# Side-chain changes in a minibinder against UPF0301 protein CMG36_02995

Target, from a Marinimicrobia bacterium (possibly one domain of the protein): MQDNLFSKSVIFVCEHNSNGAVGLIINKRLDDMLSSQIYSDLNRKTDANLNRHSPLYIGGPVSVERGIMLHDKEIFVNNSVKVSDNLFMSSHIDILEKAHENKDCKFKFMMGYSGWSSGQLEDEVENGDWMIQDASSDFVFNCEDEQMWEAAIGSYGFDISNLSSHGGKA

Starting binder, 83 residues: SVIIPPPNAYMKFFLKMQRFALAILYKTDPDVDKKEFYKRFNKFMEKFIKRLEEKGKSPENMTPEDIEELEKAVEEFVKEFAQ

Modelled complex:
């Protein structure tokens, strides 16, 4: 974990099994100009009307040309994968259009994902590289991107916060 | 679940030791109450860190010998907790 992309990142782990893990960074936005270009390209290629000013995220360094969406409503059963309660993962353009049009649907659209090989995430966790926390769909979609890492740190187990206050003096 | 990088080396060190302790505990008592274990382990670690600081040390500058001493103390803590 030496990539500036992961500094103060919050990663939603979508899959974790004996073959490895897949995660999506949920608090790192792409540059607005690049985001607008990507939406414009999608609208042109698919004859869609996506809002070009909507946020677009970097989900991780793997397959950065591929779009992935997290959303809180089940829009199409066959076109989405339920990840947890009130949290779905999709990549089909029709779902993205419907999410943009639906005031009640909360979503994050992102390019790329984060991958771990077999045993890698477990080793990193054992080495203390990651804090692990449950996250509601409300946290995923409603917490401000710039504050998300600090919010997750602050809500981590109460007793651990007390230990961190003993940080060494210089 | 989400994963997040720890804010500093102190928290990274604490997480590493907590997970070391849990791995030992699960070999002897796989049905352990994690909430009670964390409570007592945190107090144990606070005492260790306080003693470390009294010697003018911190988690960031522990020697290999300091680390070995801590690992042995953690093993003894887990054995006593499991009894």

The binder's N-terminal strand pairs with the target's backbone at I11, V13, M131 and Q133. A proline-rich loop then crosses target W149, and the first helix lies against the target segments V125–M131 and Y156–H166. All structures here are modeled, so every effect on binding is a prediction rather than a measurement.

Each candidate is compared with the baseline, the best design so far. Changes always refer to binder residues.

## The N-terminal strand and first helix

The first candidate is I3L+I4V+R19Y. In the strand, I3 touches target I11, V13, W116 and W130, and I4 lies in a hydrophobic patch around target W149. In the first helix, R19 hydrogen-bonds to the target backbone at V125 and W130. Taken as a set, the changes appear to favor binding in the model and become the baseline. L3 reaches target L121, the smaller V4 keeps the strand pairing, and Y19 hydrogen-bonds to target E126. Leucine may fit its pocket better, but no single change can be credited.

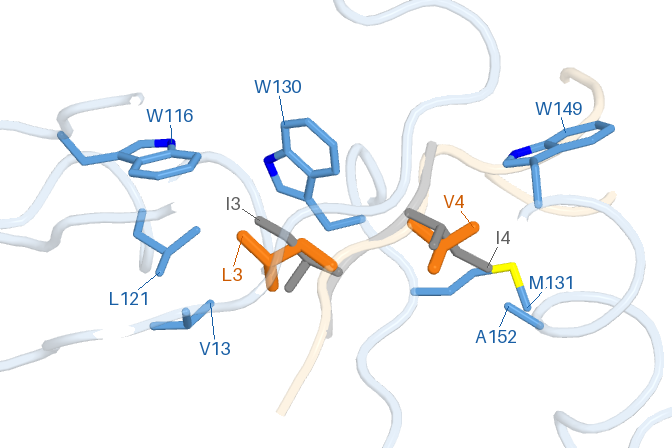
I3L and I4V near target W116, L121, W130 and W149, with old side chains in gray, new ones in orange and target residues in blue. In every panel, a dashed line is a polar contact in that particular model; some don't hold up in repeat predictions, and the text doesn't count them.

S1M+Y19G alters S1, which pairs with the backbone of target V13, and Y19, which rests on target E126. The pair is predicted to render the binder less potent and is dropped. M1 adds packing on target V13 and I132, but G19 has no lasting contact. Losing the ring, and placing a flexible glycine in a helix, probably outweighs that addition.

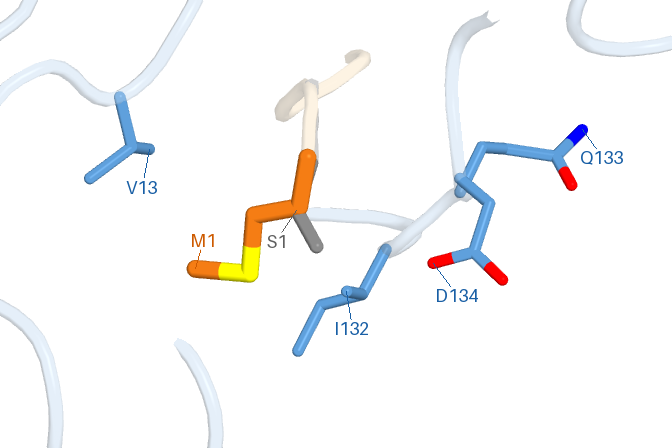
S1M beside target V13 and I132.

P7Q+L15F replaces loop residue P7, which contacts target W149, I153 and I160, and helix residue L15, which contacts target G128, M131 and Y156. Introduced into the baseline, the pair produces a predicted gain and is carried forward. Q7 hydrogen-bonds to target S164, while F15 spans target G128, W130, M131, I153 and F158. The larger ring plausibly fills this hydrophobic surface better, though Q7 may also contribute.

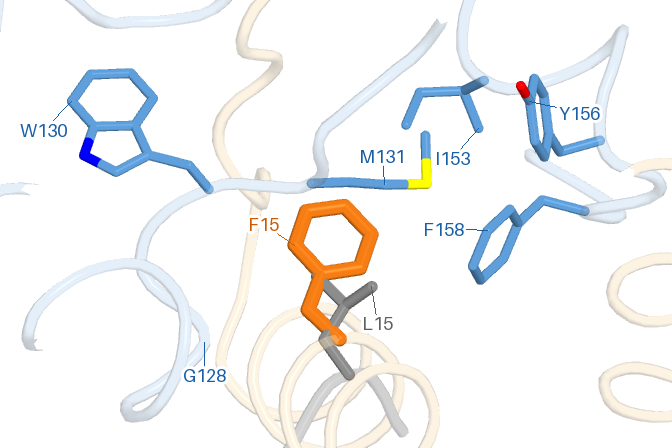
L15F among target W130, M131, I153 and F158.

## The outer loop, second helix and strand pockets

S58K+P59V changes two loop residues that make no stable contact with the target. The computed effect on binding is neutral, and the baseline stands. Neither new residue reaches the target, which likely explains the result.

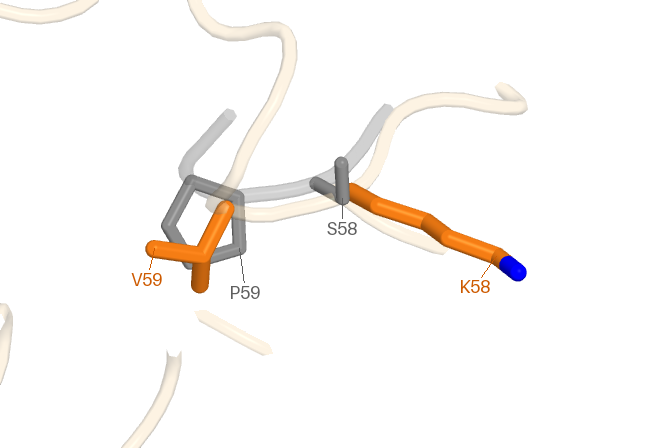
S58K and P59V, with no target residue near enough to show.

Y10L+Y38R+E46Q involves both helices. Y10 touches target H166, Y38 rests on target Y156, and E46 only grazes target D159. Together, the changes appear binding-neutral in the model and are not kept. L10 contacts target L163 and H166, while R38 and Q46 hydrogen-bond to the target backbone at I132 and G157, respectively. Such bonds may barely repay the cost of displacing water.

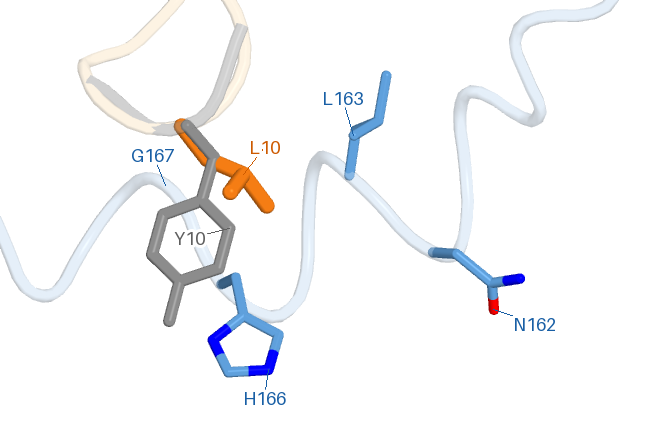
Y10L beside target L163 and H166.

V4L+E46R+E60H enlarges V4, which sits on target W149 and I153, and replaces both E46, near target D159, and the non-contacting E60. The binder is predicted to remain about equally potent, so the baseline is unchanged. L4 extends to target V10, Q133 and A152, R46 bonds to the backbone of target G157, and H60 stays clear. The pocket seems to accept a larger aliphatic residue without rewarding it.

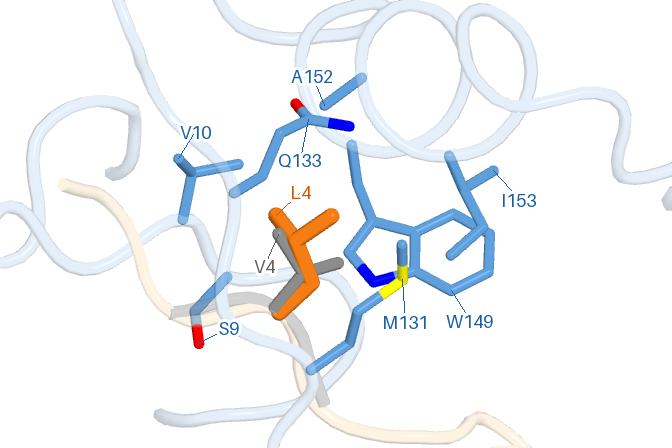
V4L near target V10, W149, A152 and I153.

V2I+Y38R changes V2, which lies against target V10, I11, F12, Q133 and A135, and Y38 on target Y156. The pair produces no net change in predicted binding and is set aside. I2 additionally reaches target F139, and R38 again bonds to the backbone of target I132. Valine may already supply most of the useful packing.

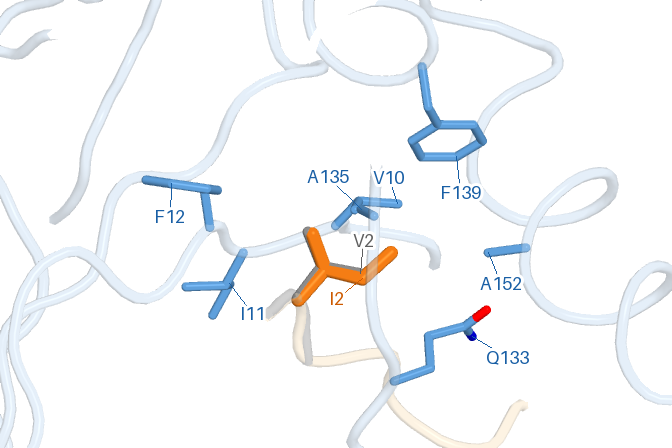
V2I among target V10, F12, A135 and F139.

## The helices and the target's C-terminal region

M11L+Y19F replaces M11, which contacts target W149, I153 and L163, and removes the hydroxyl from Y19, now lying on target V125 and E126. The modeled effect is detrimental, and the pair is discarded. L11 trades target I153 for F158, while F19 keeps the same neighbors. The contacts give no clear explanation, although branched leucine may fit less well than flexible methionine.

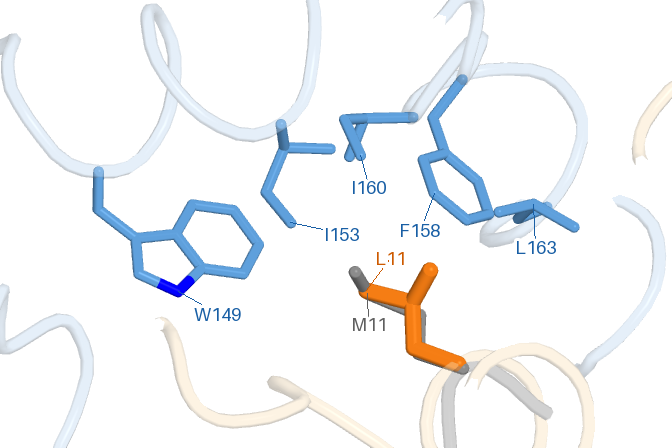
M11L near target W149, I153, F158 and L163.

N42G+E46Q lies in the second helix. N42 hydrogen-bonds to the backbone of target Y156 and touches F158, while E46 skims target D159. Taken together, the changes appear to favor predicted binding and form the new baseline. G42 makes little contact, and Q46 settles on target F158. Binder N8, Y10 and M11 gain contacts with target S161, S164 and I160, respectively. Removing bulk and a negative charge near D159 may let this target loop sit differently. E46Q was earlier part of a neutral candidate, so it cannot take the credit alone.

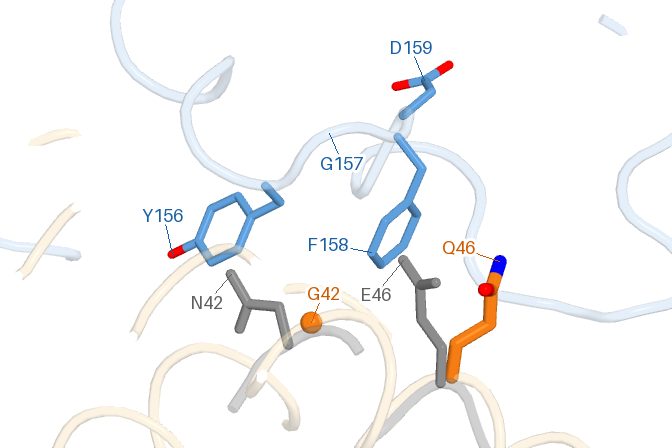
N42G and E46Q beside target Y156, F158 and D159.

F14L+S58K shrinks F14, which packs against target Y156, I160 and L163, and alters the non-contacting S58. The pair is expected to render the binder less potent and is not adopted. L14 contacts target Y156 and F158 but leaves I160 and L163, and binder N8 loses its bond to target S161. Because K58 stays off the target, the missing ring is the likelier cause.

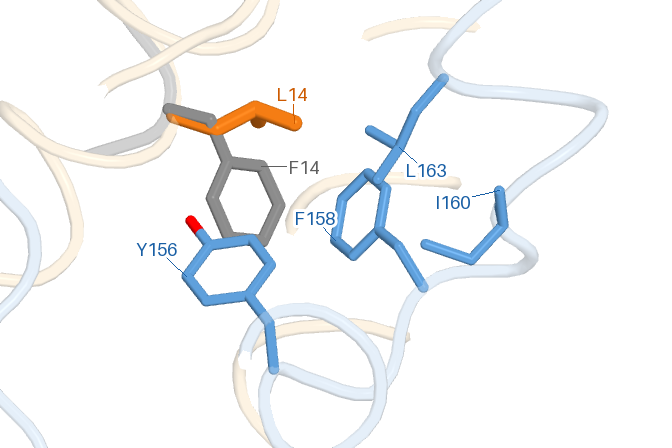
F14L among target Y156, F158, I160 and L163.

Y10L+F14L removes the same ring along with that of Y10, which touches target L163 and S164. Introduced into the baseline, the pair produces a computed loss and is dropped. L10 retains only target L163, and L14 contacts target F158 and L163. The bond from binder N8 again disappears, suggesting that the leucines support this loop less well.

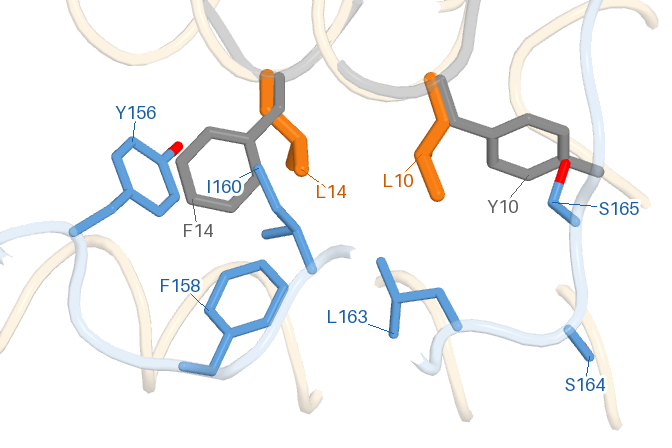
F14L and Y10L near target Y156, I160, L163 and S164.

## The strand, proline loop and helix contacts

V2I+Y38R returns on the current baseline, where V2 keeps its earlier neighbors and Y38 touches target S155 and Y156. The predicted effect is neutral, and the pair is not retained. I2 again reaches target F139, while R38 now hydrogen-bonds to target S155. Both positions seem to tolerate these alternatives.

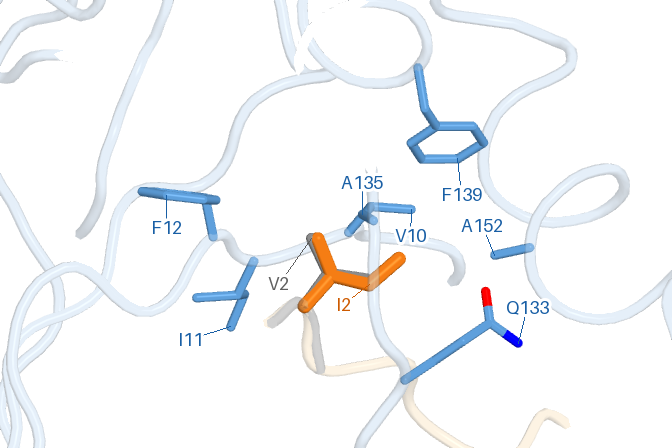
V2I beside target I11, F12, Q133 and F139.

L3I+P5L+K12Y changes three interface residues. L3 occupies the pocket at target W116 and L121, P5 rests on target W130 and W149, and K12 forms a salt bridge with target D129. As a set, they appear to strongly disfavor binding in the model and are discarded. No reliable bound arrangement emerges, so new contacts cannot be assigned. The starting binder accommodates I3, which makes loss of the rigid proline or the salt bridge the more plausible cause.

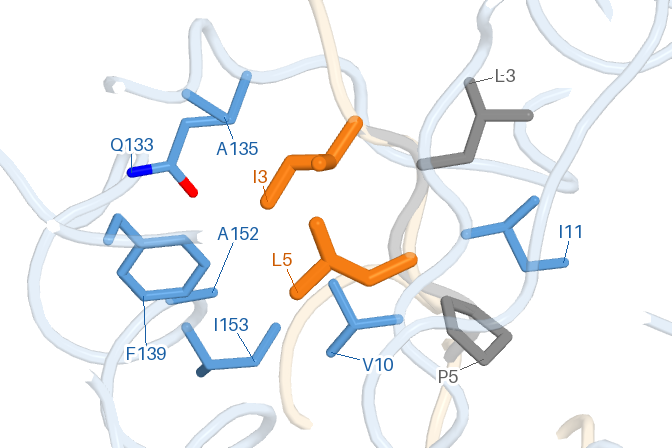
L3I and P5L, shown with target V10, I11, Q133 and A152.

F14L+D31N again replaces the ring against target Y156, I160 and L163, this time alongside D31, a loop residue with no lasting target contact. The pair is predicted to make the binder less potent, and the baseline stays. L14 touches only target F158, and N31 remains off the interface. Losses with three different partner changes point to F14L as the shared cause.

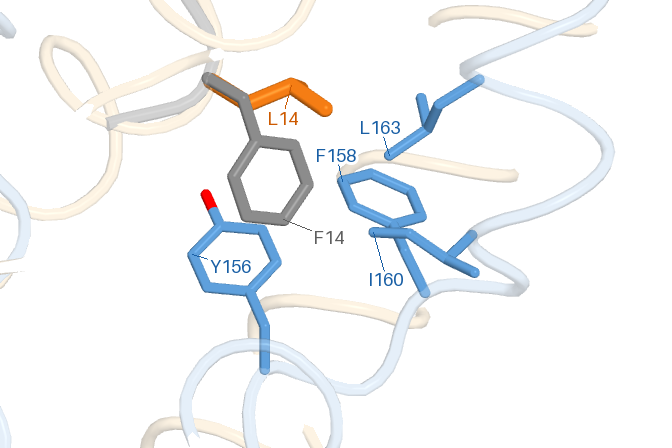
F14L near target Y156, F158, I160 and L163.

Y10E+E53K replaces Y10, on target L163 and S164, and second-helix residue E53, which hydrogen-bonds to target S164 and S165. The pair produces a loss in modeled binding and is not kept. Neither new residue holds a contact. Glutamate probably suits the leucine surface poorly, and lysine cannot accept hydrogen bonds as E53 does, but the two effects are not separated.

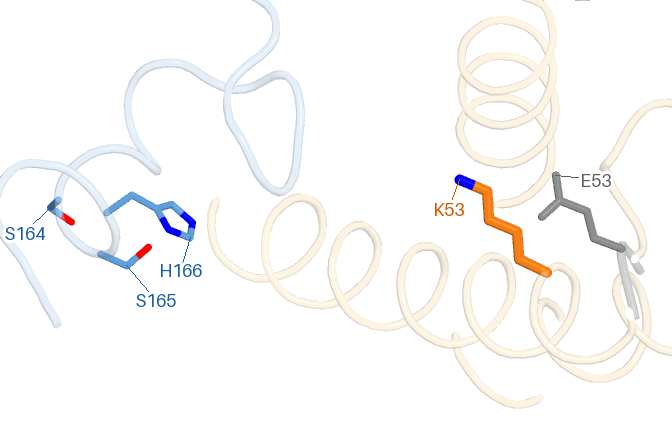
E53K beside target S164, S165 and H166.

## The complete interface

The best design carries I3L+I4V+P7Q+L15F+R19Y+N42G+E46Q. It has a confidently modeled interface and is predicted to bind far better than the starting binder.

Final binder: SVLVPPQNAYMKFFFKMQYFALAILYKTDPDVDKKEFYKRFGKFMQKFIKRLEEKGKSPENMTPEDIEELEKAVEEFVKEFAQ

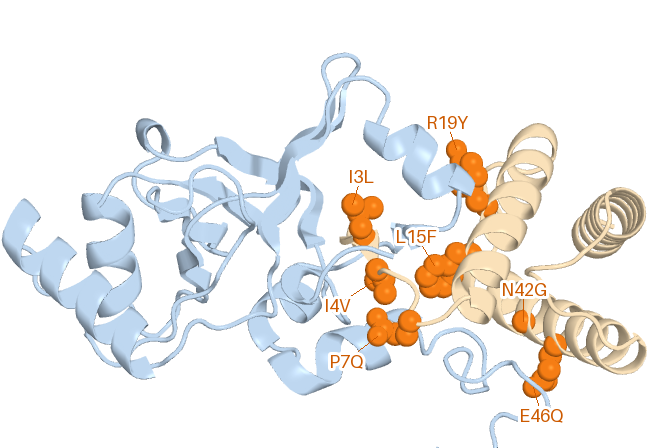
The final complex, with the target in pale blue, the binder in pale orange and side chains that differ from the start as orange spheres.

The predictions favor a paired N-terminal strand with aliphatic side chains at binder positions 2–4, followed by P5 against target W130 and W149. In the first helix, they favor F14 against target Y156, I160 and L163, and F15 over target W130 and M131. The preferred design also retains M11 on target W149, K12 opposite target D129, and Y19 on target V125 and E126. In the second helix, it combines a minimal side chain at position 42, neutral glutamine at 46, and a hydrogen-bond acceptor at 53 for target S164 and S165.

Enlarging binder positions 2 or 4, or changing the loop at 58–60, brings no evident predicted benefit. The models argue most consistently against leucine at position 14. With less certainty about the individual changes, they also discourage replacing P5, M11, K12 or Y19, placing an acid at position 10, or reversing the charge at 53.